# Shaping a nanobody against a nucleoside diphosphate kinase regulator

The nanobody covered a mixed surface on the nucleoside diphosphate kinase regulator from Polyangia: a hydrophobic patch of proline, leucine and tryptophan, along with polar loops and charged arginines. All structures and binding outcomes here were computed, and none was measured.

Target sequence: MSSPPIVVSVEDRDRLSRLIEQTATAIAESLEVELDRARVLPSHDVPPNVVVMNSDIEYEDTTTGQRRRVRLVYPSDANTTDGRISVLAPLGCALLGLQVGHEIDWRMPGGVRRLRVLGVTPPARKED

Starting nanobody: DVQLVESGGGLVHPGGSLRLSCAASGRTGSIYSMGWFRQAPGKDREFVAAIEFLEGKTYYADSVQGRFTISRDNDKNSVYLQMNSLKPEDTAVYYCAADAMGESATTPDDYDYWGRGTQVTVSS

Backbone model:
Amino acid sequence: MSSPPIVVSVEDRDRLSRLIEQTATAIAESLEVELDRARVLPSHDVPPNVVVMNSDIEYEDTTTGQRRRVRLVYPSDANTTDGRISVLAPLGCALLGLQVGHEIDWRMPGGVRRLRVLGVTPPARKED
Amino acid sequence: DVQLVESGGGLVHPGGSLRLSCAASGRTGSIYSMGWFRQAPGKDREFVAAIEFLEGKTYYADSVQGRFTISRDNDKNSVYLQMNSLKPEDTAVYYCAADAMGESATTPDDYDYWGRGTQVTVSS
């Protein structure tokens, strides 16, 4: 049984599609596959417990037991010294669209990792 | 698997320069970033510099900022560390490391592959 489709906002899907068109890497191709099968929702309909662009995430790698906090960002904003990881990094690609409590196996060149989302803090928002 | 081979270490006077090289071989298509760590006798291994392969973003420890430059040869999966204005405090074994996951550029525990190290000695 394949993994369920990820959930993504219309705004994130559109911006991510442009990023993917401009990027020729294996990770960008993997992200494109996930976006092509995603459940796309208006931003206000995306549940607050879903990992979206610019959210803060606490996750656990269940194969190692390690817990981390990161912020999922576009590549130009990435800086791993303060926990901002690129959506085009393998970890960032694996986290996008997950919900709190969900696990996903992400096949990586170096092996398979199982990640579990423990918490999501949505980005600070401009008022609509 | 990925294999990493460092070269370019040696003995140099204070104020001098050295260029370290690290060549990656094997299943290199999965490498997200490469970096350099160093370990002086009696001390913990510490971060020196790293470069991400996607957009070339670089990271430097505060102690080497402005003196060391990391760069990459895209055609050969090689990474270089140009070390200028060397100080006795830079004396250490320098290790090349590679990261496939992109979790952290500066944390040694997040690096999957390690070279054997090359000695750099800065001494009168």

Initially, the binder's CDR1 loop rested on target A89 and P90, and CDR2 on target L88 and N79. CDR3 hydrogen-bonded to target Y59, T80 and L91 and formed salt bridges with target R68 and R113. Each round swapped binder residues in the running best, beginning with this design.

## Round 1: Y32E, K57G, D110E

Binder Y32 lay against target A89 and P90, K57 grazed target A78 and N79, and D110 paired with target R68. The swaps were predicted to be tolerated, ranking about level, and were not kept.

In a shifted pose, E32 retained the tyrosine's partners and hydrogen-bonded to target W106 and the L91 backbone. G57 and E110 made no lasting contact. New CDR1 contacts, including those of binder R27, G29 and S30, may have offset the lost salt bridge.

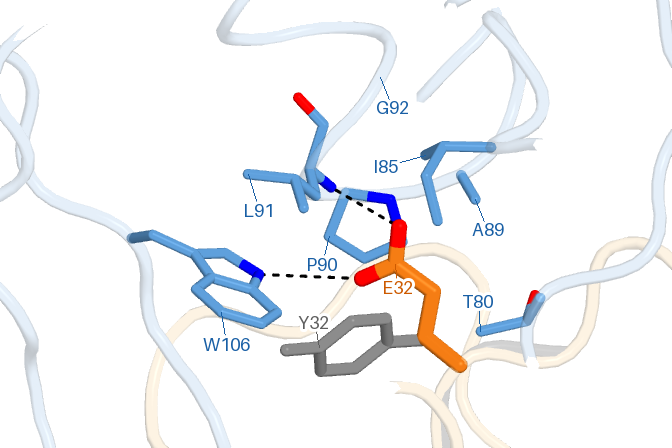
Y32E, old side chain in gray and new in orange, with target residues including A89, P90, L91 and W106 in blue. Here and below, any dashes link polar atoms that lie close in one sampled model; only those that persist from model to model count as bonds in the text.

## Round 2: Y32R, G102A

Binder Y32 covered target A89 and P90, while G102 brushed target T80, I85 and A89. This pair ranked far lower than the running best.

No reliable pose emerged. A positive charge may have suited the nonpolar patch poorly, or the added methyl may have crowded CDR3.

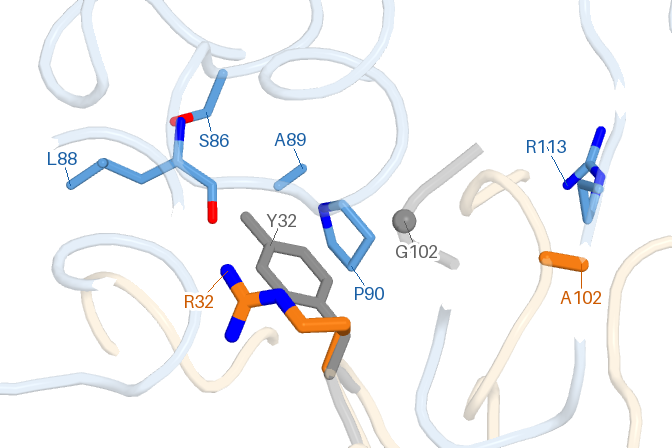
Y32R and G102A with target S86, L88, A89, P90 and R113.

## Round 3: M101Y, D110Y

Binder M101 shared a backbone hydrogen bond with target L91 and leaned on target R113, while D110 bridged to target R68. The variant scored below the running best.

Its placement was uncertain. Either the two bulky rings or the lost negative charge could have been responsible.

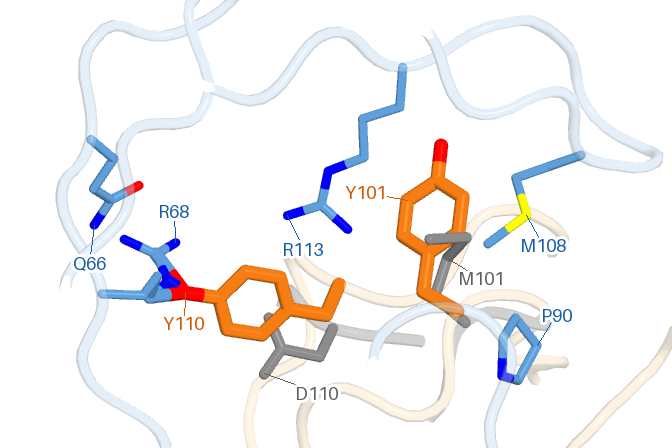
M101Y and D110Y with target R68, P90, M108 and R113.

## Round 4: Y32H, D110S

These swaps replaced the binder's ring on target A89 and P90 and its acidic partner for target R68. Together they were predicted to be damaging.

The complex could not be modelled with confidence. Histidine offers less nonpolar surface than tyrosine and serine cannot form a salt bridge, but neither effect was isolated.

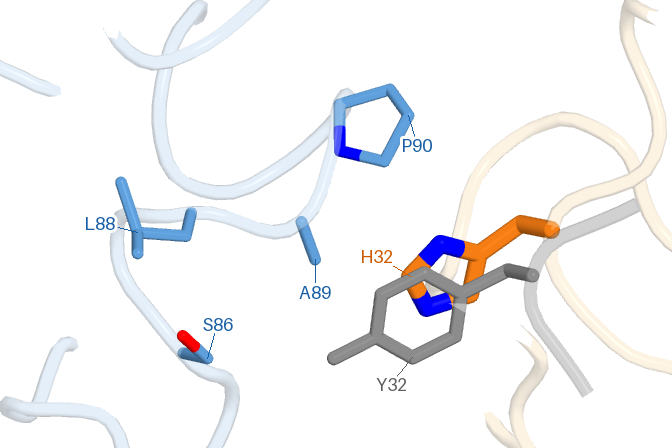
Y32H with target S86, L88, A89 and P90.

## Round 5: E103A

Binder E103 engaged three target residues, hydrogen-bonding to Y59, resting on L91 and pairing with R113. Alanine ranked about the same, so the starting design remained the running best.

A103 made only glancing contacts, but the pose shifted and binder D112 took up a salt bridge with target R113. That compensation may explain why such a well-connected glutamate was dispensable.

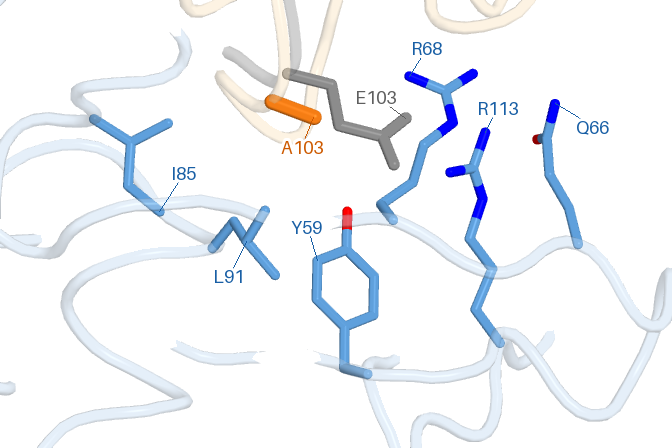
E103A with target Y59, R68, L91 and R113.

## Round 6: E55L, T107R

Binder E55 scarcely reached target P75, and T107 had no consistent partner. The variant ranked higher and became the running best, carrying both swaps forward.

The pose shifted, with binder L55 and L54 settling against target P75. Binder R107 lay against target R68 despite their like charges, and binder E103 gained a salt bridge to that same arginine. Leucine plausibly suited the nonpolar proline ring better than glutamate, although either swap could have supplied the gain.

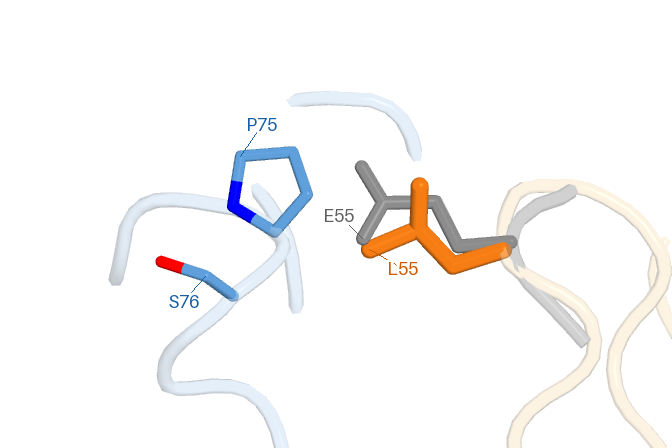
E55L with target P75 and S76.

## Round 7: G102P

Binder G102 lightly touched target T80, I85 and A89. Proline was predicted to be severely damaging.

No dependable pose was found. Glycine is tiny and permits backbone angles that proline forbids, so the swap may have crowded the interface or distorted the neighbouring backbone bond to target L91.

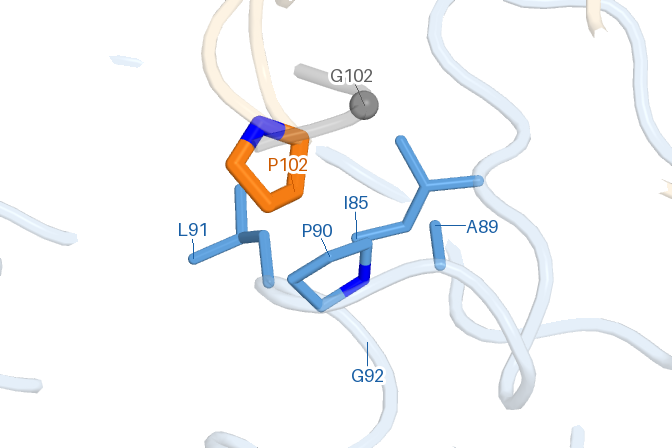
G102P with target I85, A89, P90 and L91.

## Round 8: Y32K, K57T

Binder Y32 still sat on target A89 and P90, while K57 now hydrogen-bonded to the backbone of target P75, S76 and A78. The pair scored far below the running best.

Without a trustworthy pose, the cause remained open. Lysine lacks tyrosine's flat packing face, and threonine was probably too short to reach those backbone groups.

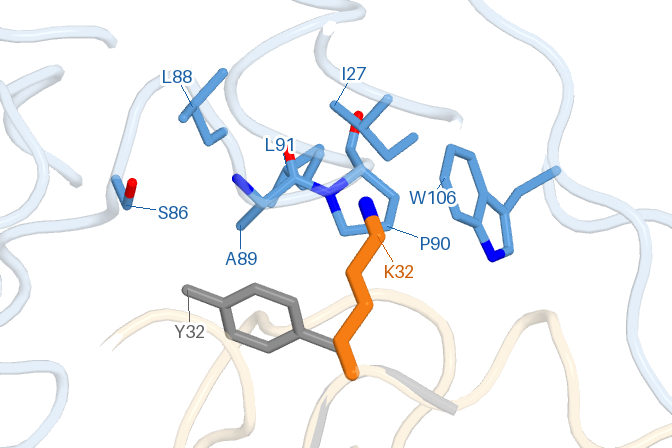
Y32K with target A89, P90, L91 and W106.

## Round 9: Y59F, D112T

Binder Y59 rested against target N79 and T81, and D112 skimmed target M108 and P109. The resulting design ranked much lower.

It could not be placed reliably. The tyrosine hydroxyl may have mattered beside that polar loop, or the aspartate may have supported CDR3, but the old contacts did not explain so large a fall.

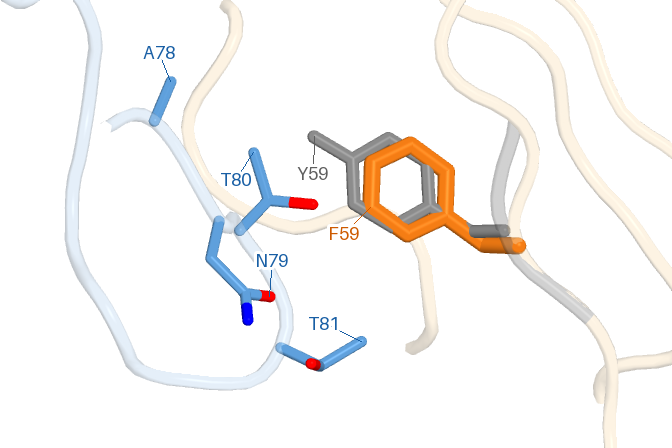
Binder Y59F with target A78, N79, T80 and T81.

## Round 10: Y32I, G102V

Binder Y32 contacted target A89 and P90, with G102 just reaching target T80, I85 and A89. These swaps were predicted to be highly damaging.

The binding geometry was unresolved. Both new side chains branch close to the backbone, and valine may have been especially awkward in a space occupied by glycine.

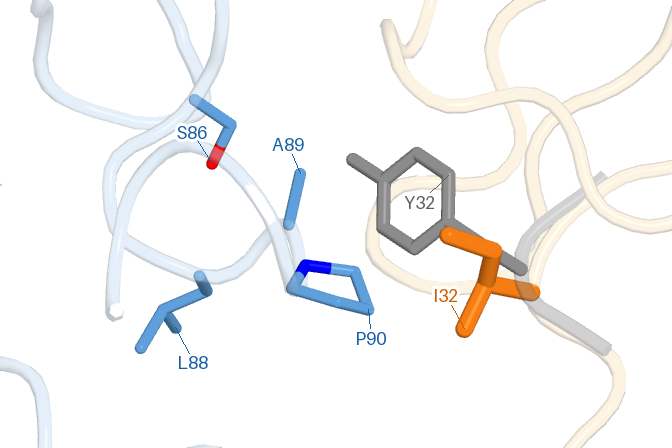
Y32I with target S86, L88, A89 and P90.

## Round 11: M101Y

Binder M101 now nestled against target L91 and W106, besides bonding to the L91 backbone. Tyrosine alone scored below the running best.

Y101 kept the backbone bond and touched target W106 and M108, but no longer packed against L91. Its polar hydroxyl may have kept the ring from settling into this hydrophobic patch.

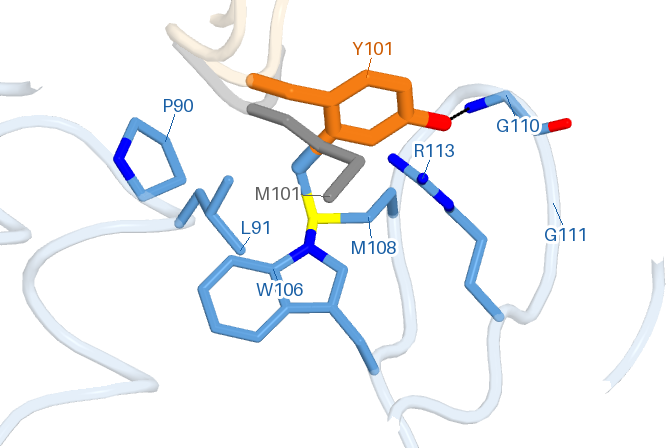
M101Y with target L91, W106, M108 and R113.

## Round 12: L54F, L55M, G102A

Binder L54 met target P75 and L88, L55 shared P75, and G102 grazed target T80, I85 and A89. The combination ranked far lower.

No convincing pose remained. Every variant replacing G102 had fallen sharply, which cast suspicion on the alanine without clearing the CDR2 swaps.

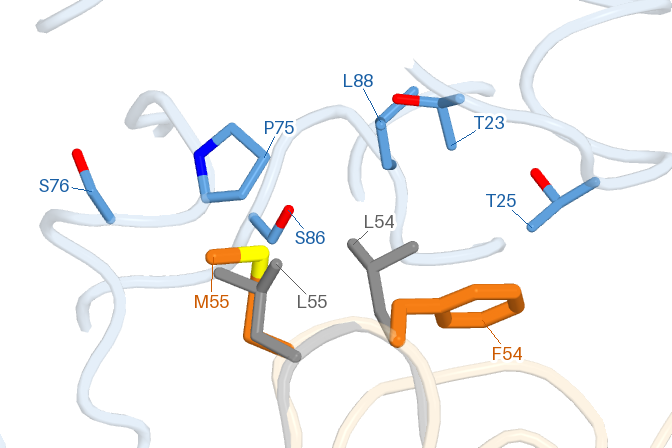
L54F and L55M with target P75, S76, S86 and L88.

## Round 13: M101F

The flexible side chain of binder M101 lay on target L91 and W106. Phenylalanine was predicted to be advantageous and joined the running best.

F101 preserved the backbone bond and pressed against target P90, L91, W106 and L115. It differs from tyrosine only by lacking the hydroxyl, suggesting that this patch welcomed an aromatic ring without a polar tip.

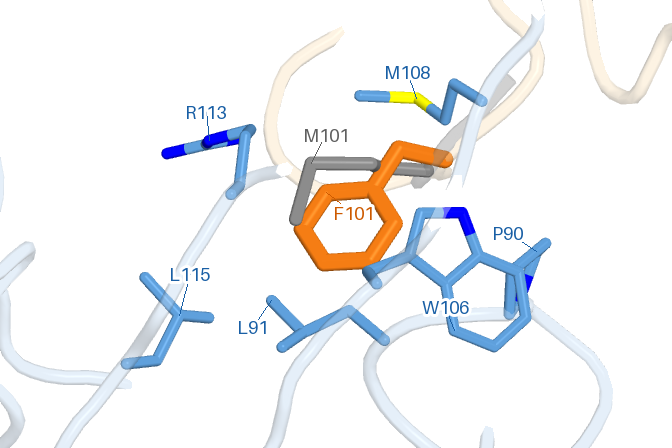
M101F with target P90, L91, W106 and L115.

## Round 14: R107S

Binder R107 lay alongside target R68, bringing two positive charges close together. Serine ranked lower, so arginine stayed.

S107 had no persistent target contact. Arginines can stack their flat guanidinium groups, and such packing may have outweighed the repulsion, particularly with acidic binder residues nearby.

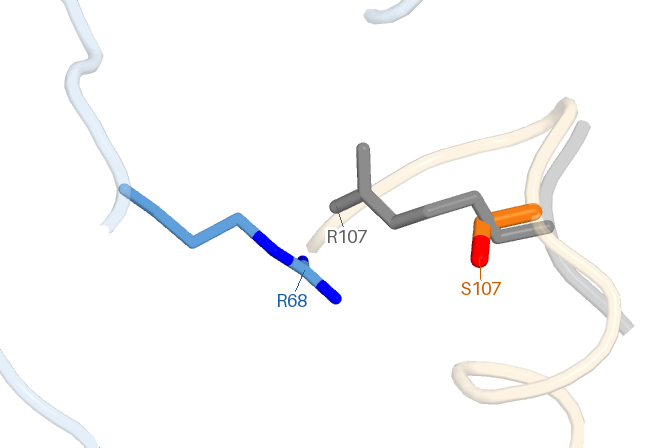
R107S with target R68.

## Round 15: A100L, F101W, E103A

Binder A100 brushed target P90 and W106, and F101 covered target P90, L91, W106 and L115. Binder E103 contacted target Y59 and L91 and bridged to R68 and R113. The variant scored above the running best, and all three swaps were kept.

L100 reached target P109. W101 retained the phenylalanine's contacts and added target M108 and R113. A103 gave up both salt bridges, while binder D112 paired with target R113. Broader hydrophobic packing probably helped, though no single swap could be credited.

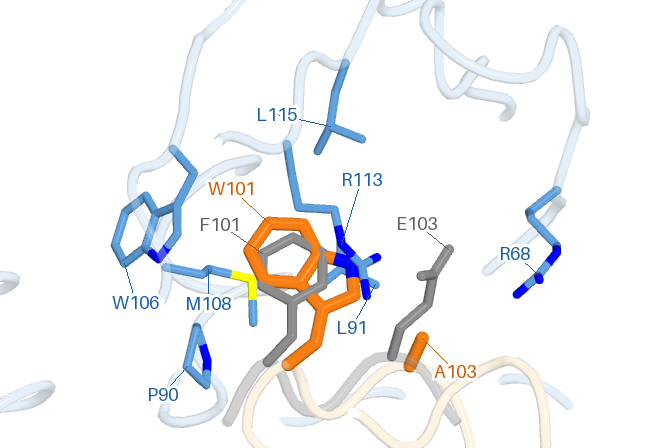
F101W and E103A with target R68, L91, W106, M108 and R113.

## What the target wanted

The overall best carried E55L, A100L, M101W, E103A and T107R. It ranked far higher than the start, with a moderately confident predicted interface.

Final nanobody: DVQLVESGGGLVHPGGSLRLSCAASGRTGSIYSMGWFRQAPGKDREFVAAIEFLLGKTYYADSVQGRFTISRDNDKNSVYLQMNSLKPEDTAVYYCAADLWGASATRPDDYDYWGRGTQVTVSS

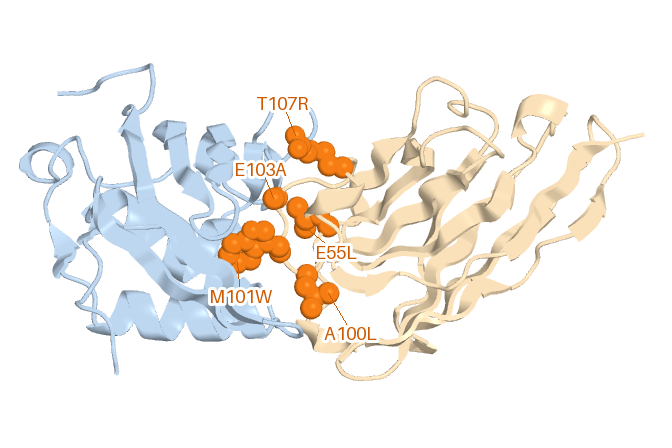
The final complex, with the target pale blue, the binder pale orange and side chains differing from the start as orange spheres.

The predictions favored phenylalanine or tryptophan at binder position 101, spread over target P90, L91, W106 and L115 and anchored by a backbone hydrogen bond, with glycine next to it at 102. They preferred arginine to serine at binder 107, beside target R68. Leucines at binder 55 and 100, facing target P75 and P109, belonged to favored combinations but were never tested alone.

The favored design also kept binder Y32 and L54 on nonpolar surface, and K57 and Y59 along the loop around target N79. Binder D110 and D112 supplied acidic partners for target R68 and R113, while binder 103 could be small.

The predictions argued most directly against proline at binder 102 and tyrosine at 101. Other replacements of G102, basic residues or isoleucine at 32, and Y59F with D112T also warranted caution, though that evidence came only from combined swaps.